Our target was YdaF, a putative ribosomal N-acetyltransferase.

Here is its sequence: MAAPEPDPDRAPGTGSTPGTPGTTADTDDNPGSAPDTTPGPEPLTVPSMSAGPDFVLRPWEMSDLPLIREASLDPYIPLITTIPAPYSEAAAEAFVRRQWERAATGAGYPFAIVRSRDRRPVGAIGLWLRELPEGRASLGYWLTDLARGQGVARAALRTVTGWALRDLGVPRLQLYIEPWNTASARIAEDIGFRREGLLRGWQQVGDERRDMAVYALLNSDGPADGRAVTAH

We started from this 82-residue minibinder: DRDLSDLFDTALRAFYRWARNNREDYRRELERLLDRFEEAIRRSRGDDSRRYAIRLNLIRNAVRYYDDLRSGDRRDDDDDFR

Predicted complex (target, then binder):
């Protein structure tokens, strides 16, 4: 059976702001040089976090290559991410190292989204810091086709949003969502993001320039509460 | 707690100011504020200590990230989209 074409109501995810610069040129890495006793800042710590009872957000691992293979076959994900297409093991390993590098260089917090019951990775969500000098961070996520429609994006987005506002103290979060992607728009609105406008021709997607609706949530807007409350 | 919140807000505003203008005097003031923030975190206890350590880590990495962008020969473009 063929996988269905992406449904306008069930998109694989949203892109983040255009082009996280993250990859530096090859550095002259000399492991024989010991760092001094007061090294520069530790890399960004990408935490492991429960996303409701059914999912976990965690750092990327080399065991995630099957997720990258699955994503590489999606008709949309490689157009909005750096997921390699066509897949090769070497390109997928480079993708994982690039996620580690993003945290190591301060570009952002990349997470794999993992289903708790079988520990299978099913997508990705990231918080990107390119605009932090303006007090803003952006979010982006994608899910494999078989993971869509199961509450994954809602759980992941709620969790990263709450963490970024509450724990990191970021003043403003934003998402860029193509107008046809009504599923992502509804999730963002349910969490508390507000649509602020349309950026025409904002992003290259494949061979086209695509419009992006901007959704934002301010730290001052009050809690974007996604935490489960357990009665005792 | 209030002291840590005030120090974070002050450090974050100093970061915005330095990132916008890249002046050496702004950088020195930012580093001084981050050192004060770090010292206050070390003297704190409990969940506030951990939360504000995460925030200090955020700002220090942001400083390094923008230093690297400014000092490198690499031109900023969108070639990493692929």
């Amino acid at each position: 059976m063929a996988a269905p074409e992406p449904d306008p109501d069930r998109a694989p995810g949203t892109g983040s702001t255009p082009g996280t610069p993250g990859t530096t040129a090859d550095t002259d890495d000399n492991p024989g040089s010991a760092p001094d006793t007061t090294p520069g800042p530790e890399p960004l710590t990408v935490p492991s976090m429960s996303a409701g009872p059914d999912f976990v957000l965690r750092p990327w691992e080399m065991s995630d290559l099957p997720l990258i293979r699955e994503a590489s076959l999606d008709p949309y994900i490689p157009l909005i991410t750096t997921i390699p297409a066509p897949y090769s093991e070497a390109a997928a390993e480079a993708f994982v190292r690039r996620q580690w590098e993003r945290a190591a260089t301060g570009a952002g917090y990349p997470f794999a989204i993992v289903r708790s019951r079988d520990r299978r990775p099913v997508g990705a969500i990231g918080l990107w810091l390119r605009e932090l000098p303006e007090g803003r961070a952006s979010l982006g996520y994608w899910l494999t086709d078989l993971a869509r429609g199961q509450g994954v994006a809602r759980a992941a987005l709620r969790t990263v949003t709450g963490w970024a506002l509450r724990d990191l103290g970021v003043p403003r979060l934003q998402l860029y969502i193509e107008p046809w992607n009504t599923a992502s728009a509804r999730i963002a609105e349910d969490i508390g993001f507000r649509r602020e406008g349309l950026l025409r021709g904002w992003q290259q997607v494949g061979d086209e320039r695509r419009d992006m609706a901007v959704y934002a949530l301010l730290n001052s807007d009050g809690p974007a509460d996604g935490r489960a409350v357990t009665a005792h | 707690d209030r002291d840590l919140s005030d120090l974070f807000d002050t450090a974050l505003r100093a970061f915005y100011r330095w990132a916008r203008n890249n002046r050496e005097d702004y950088r020195r003031e930012l580093e001084r504020l981050l050192d004060r923030f770090e010292e206050a975190i070390r003297r704190s206890r409990g969940d506030d200590s951990r939360r504000y350590a995460i925030r200090l880590n955020l700002i220090r990495n942001a400083v390094r990230y923008y230093d690297d962008l400014r000092s490198g020969d690499r031109r900023d473009d969108d070639d990493d989209f692929r």

The site on the target took in a largely hydrophobic loop around L129, L132 and P133, a helix end bearing D167 and L168, and stretches near P41 and T105. The binder approached it with its first and third helices and a trailing loop. Every structure and binding change you will meet was computed, and none was measured at the bench. Each design added mutations to the best binder so far, which I'll call the parent.

We began with Y16L, L58E and F81M, which, according to the prediction, made the binder far worse at holding the target. Y16 had rested on the target's P133 and G135, L58 on its L129 and L132, while F81 only grazed the surface. The mutant could not be placed reliably. A charge in the hydrophobic spot at 58 was a plausible cause, though not an isolated one, and we kept the parent.

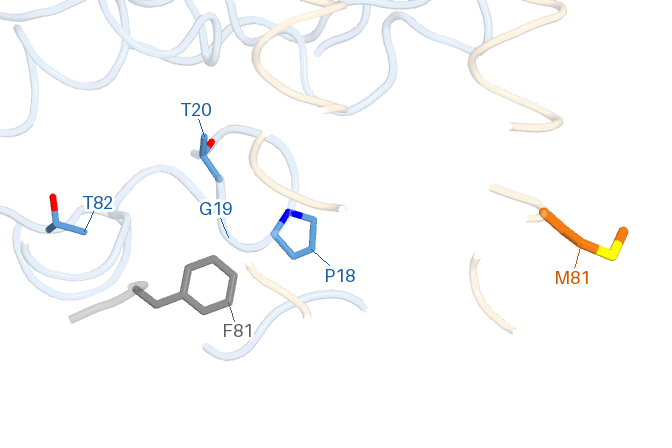
F81M on the parent's pose near target P18, G19, T20 and T82, with the old side chain gray, the new one orange and target residues blue. In every panel, a dashed line is a polar contact in that particular model; a bond that most other predictions lack is treated as absent in the text.

After R51Y and R82Y, the predicted affinity was much lower, and the pair was dropped. R51, in the third helix, had formed a salt bridge with target D167, whereas R82, at the binder's end, had no regular partner. Tyrosine cannot supply that positive charge, which suggested an explanation, but there was no dependable bound structure to check.

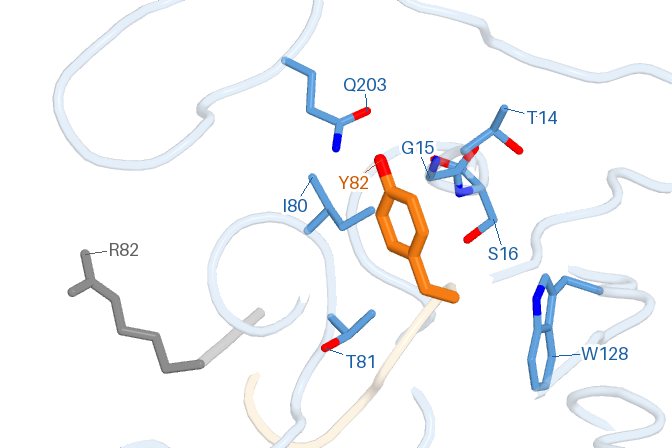
R82Y on the parent's pose, near target G15, I80, W128 and Q203.

For R51K, R55M and L58A, the predicted outcome was a large loss of affinity. Alongside R51's salt bridge, R55 had hydrogen-bonded to the backbone of target R166 and D167. A methionine side chain cannot make those bonds, and alanine at 58 offers little to pack with. Either might have mattered, but the binding arrangement was uncertain. The parent stayed.

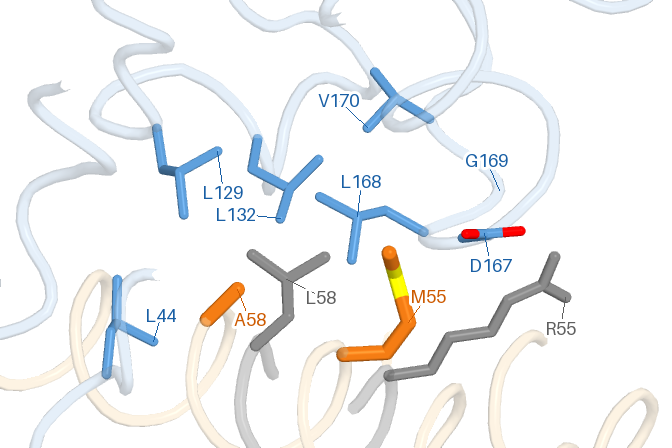
R55M and L58A among target L129, L132, D167 and L168.

Next came F15W and R74S, which greatly weakened modelled binding and were set aside. In the first helix, F15 had lain against target L132 and P133; tryptophan kept only P133. The binder moved, and its Y66 lost a hydrogen bond to the backbone of target R130. Since position 74 had no lasting contact before or after, the bulkier ring seemed the likelier cause.

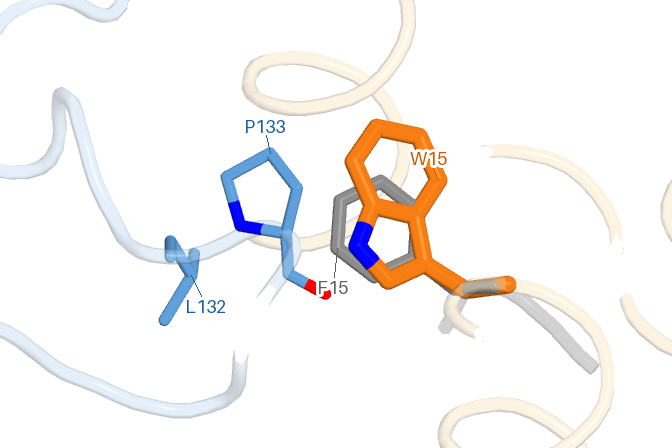
F15W beside target L132 and P133, with the parent laid onto the new pose.

The computed effect of I54L, L58E and R64Y on binding was strongly detrimental, so the parent remained. I54 had merely brushed target L168, but R64 had hydrogen-bonded to the backbone of target P41 and A104. No trustworthy complex emerged. Glutamate at 58 again looked ill suited to its leucine neighbours, although it had again come with other mutations.

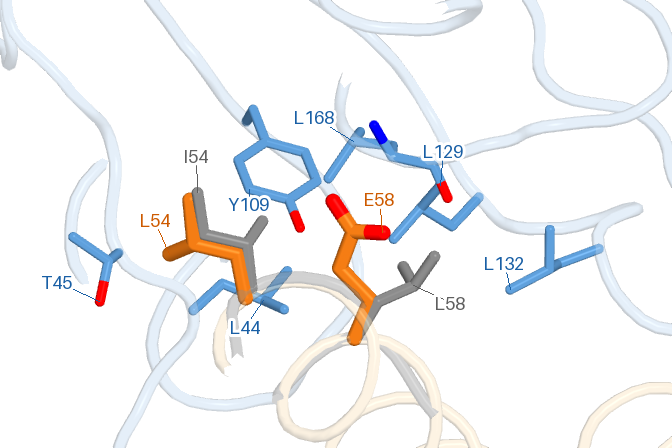
L58E and I54L on the parent's pose, among target L44, L129, L132 and L168.

In our calculations, R64E, Y66F and R74Q were predicted to leave binding about unchanged. Positions 64 and 66 gave up their hydrogen bonds to the target backbone but still leaned on its P41 and P133, respectively, and Q74 reached target T105. Those bonds may have been dispensable, or new packing may have compensated. We did not carry these forward.

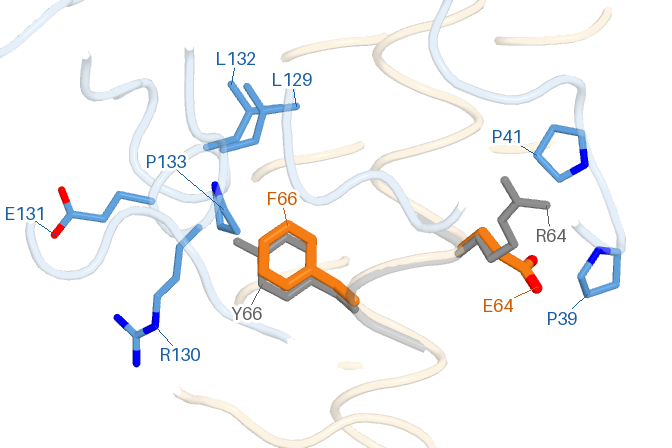
Y66F and R64E with target P41, L129, R130 and P133.

By the prediction, L58M and F81D made the binder better at holding the target. Methionine, long and flexible, kept leucine's contacts with target L129 and L132 and also reached its L168 and V170. In the binder's tail, aspartate replaced a scarcely engaged phenylalanine and formed a salt bridge with target R102. Fuller packing and charge pairing could both have helped, and this became the parent.

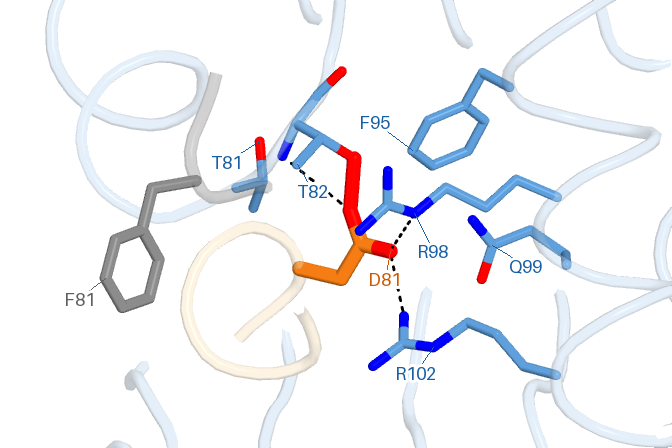
F81D near target T81, T82, R98 and R102, with the earlier binder laid onto the new pose.

After Y16G, D78F and R82N, the expected affinity was higher. R82 had sat near target R130, so neutral asparagine may have eased a repulsion. Glycine surrendered most of Y16's packing, but the binder shifted and its R20 paired with target E134. Position 78 had no consistent contact either way. All three mutations passed into the new parent.

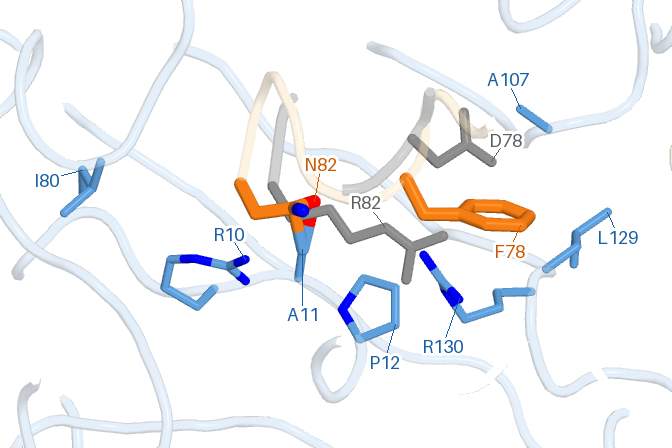
R82N and D78F with target R10, I80, A107 and R130.

For A19I, R55E and D81E, the prediction was a loss of affinity, and we left them behind. I19 still met target P133, and position 81 switched its salt bridge from target R102 to R98. E55 lost arginine's hydrogen bonds to the target backbone and put a negative charge beside target D167, a likely penalty. The binder's F15 also slipped off target L132.

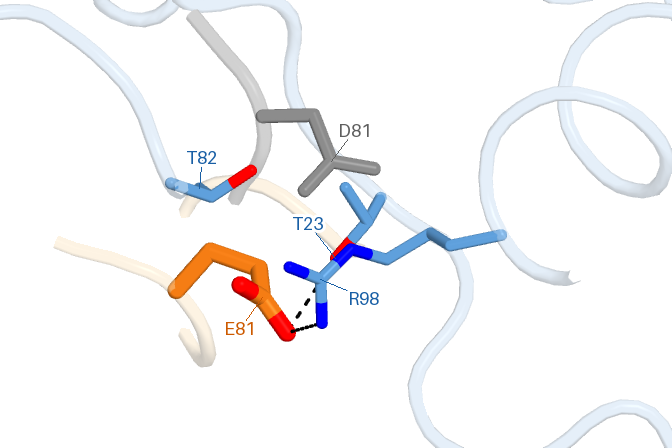
D81E near target T23, T82 and R98, with the parent laid onto the new pose.

R28G and D77R left modelled binding much as it was, and the parent stood. Position 28, in the second helix, made no sustained contact in either form. D77 had a salt bridge with target R98, while arginine found no partner, so that pairing apparently contributed little.

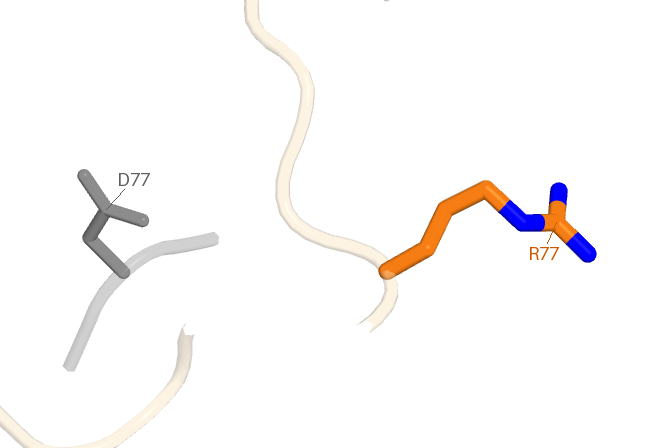
D77R, with the parent laid onto the new pose and no target residue near enough to draw.

The predicted effect of R28N and R70I was roughly neutral. Neither position engaged the target persistently before or after, which fitted that result. The binder's N57 picked up a hydrogen bond to the backbone of target P43, without evident benefit, and neither mutation was kept.

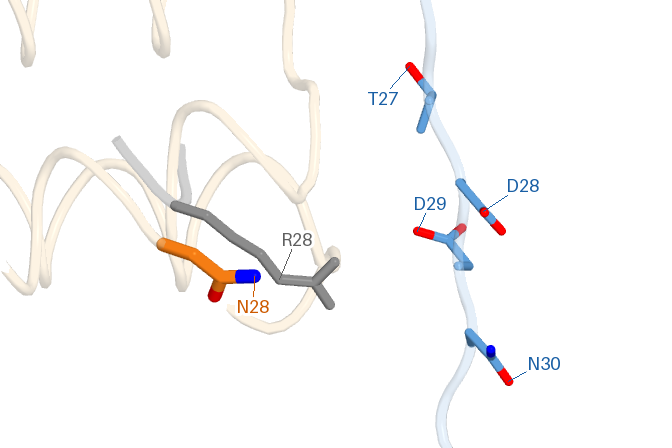
R28N with target T27, D28, D29 and N30.

Then A19Q, R32W and N61E were predicted to weaken binding sharply. Q19 stayed against target P133, and position 32 remained outside the interface. N61, however, had hydrogen-bonded to the backbone of target E42. Glutamate lost that bond and set a negative charge against that acidic residue, while the binder's R64 lost its bond to target P41. That made N61E the leading suspect in a design we discarded.

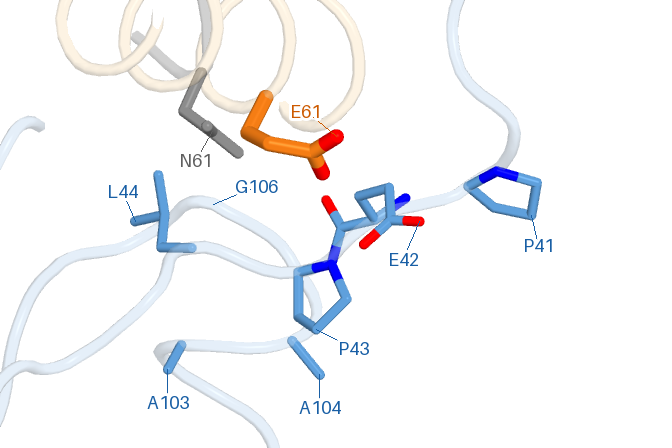
N61E beside target P41, E42, P43, L44 and G106.

According to the prediction, N61G, D68L and R74L improved the binder's hold. Glycine also gave up the bond to target E42, but may have made room for the helix to resettle: the binder's N57 now bonded to the backbone of target P43 and T45, and its Y65 made a backbone-to-backbone bond with target T105. L68 gained packing on that threonine, and L74 preserved it. The credit could not be divided, and the trio entered the parent.

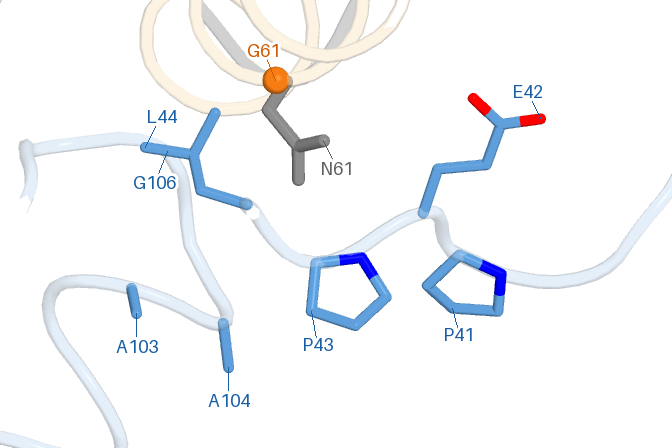
N61G beside target P41, E42, P43, L44 and G106.

After N57Q, Y65F and D80S, the computed affinity was about the same, so the parent was retained. Glutamine kept N57's backbone bonds, adding packing along target P43 to T45 and a hydrogen bond to T45. F65 still lay against target R130 but lost tyrosine's hydrogen bond to it, and S80 lost a salt bridge with target R102. Gains and losses may have cancelled.

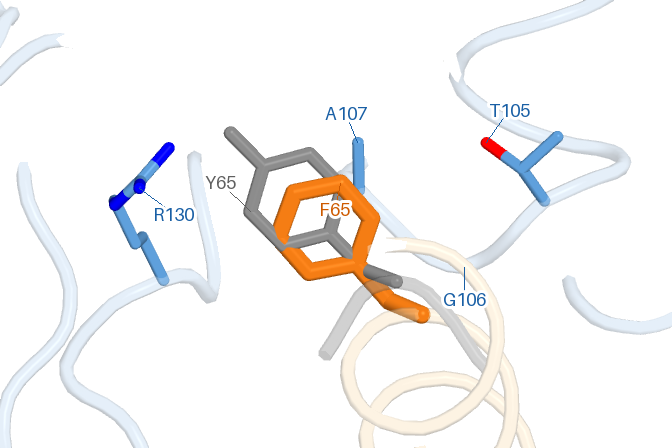
Y65F with target T105, G106, A107 and R130.

N57Q and D80S, with Y65 left in place, also kept predicted binding about level and were not adopted. Q57 made the same added contacts, and position 80 again lost its salt bridge. Comparing these two designs suggested that Y65's hydroxyl mattered little, at least in that setting.

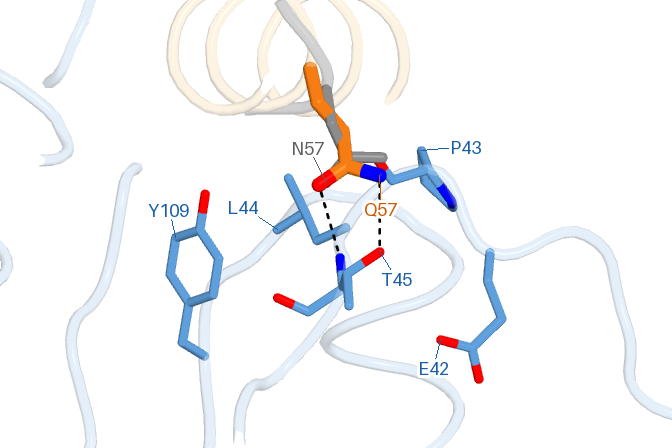
N57Q with target E42, P43, L44, T45 and Y109.

The best design overall therefore carried Y16G, L58M, N61G, D68L, R74L, D78F, F81D and R82N. It was predicted to bind far better than our starting point, with a confidently modelled interface.

Here is its sequence: DRDLSDLFDTALRAFGRWARNNREDYRRELERLLDRFEEAIRRSRGDDSRRYAIRLNMIRGAVRYYDLLRSGDLRDDFDDDN

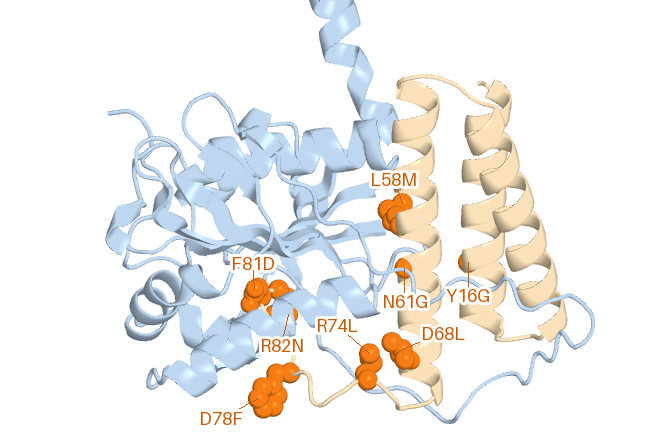
The final complex, with the target pale blue, the binder pale orange and side chains that differ from the start as orange spheres.

So what did this target want? Because mutations came in groups, the lessons for single positions were inferences. The predictions favored hydrophobic cover over the target's L129, L132, P133 and nearby residues, supplied by the binder's F8, L12, F15 and a flexible M58. Beside target D167 they favored keeping R51 and R55, for a salt bridge and backbone hydrogen bonds. Further along, they favored a tiny residue at 61, an amide at 57, an aromatic ring at 65, and leucines at 68 and 74 against target T105. In the tail, aspartate at 81 and a neutral residue at 82 suited the target's nearby arginines.

The predictions argued against designs with a charged or very small residue at 58, tryptophan at 15, tyrosine at 51, or glutamate at 55 or 61, where the target already presented an acid of its own.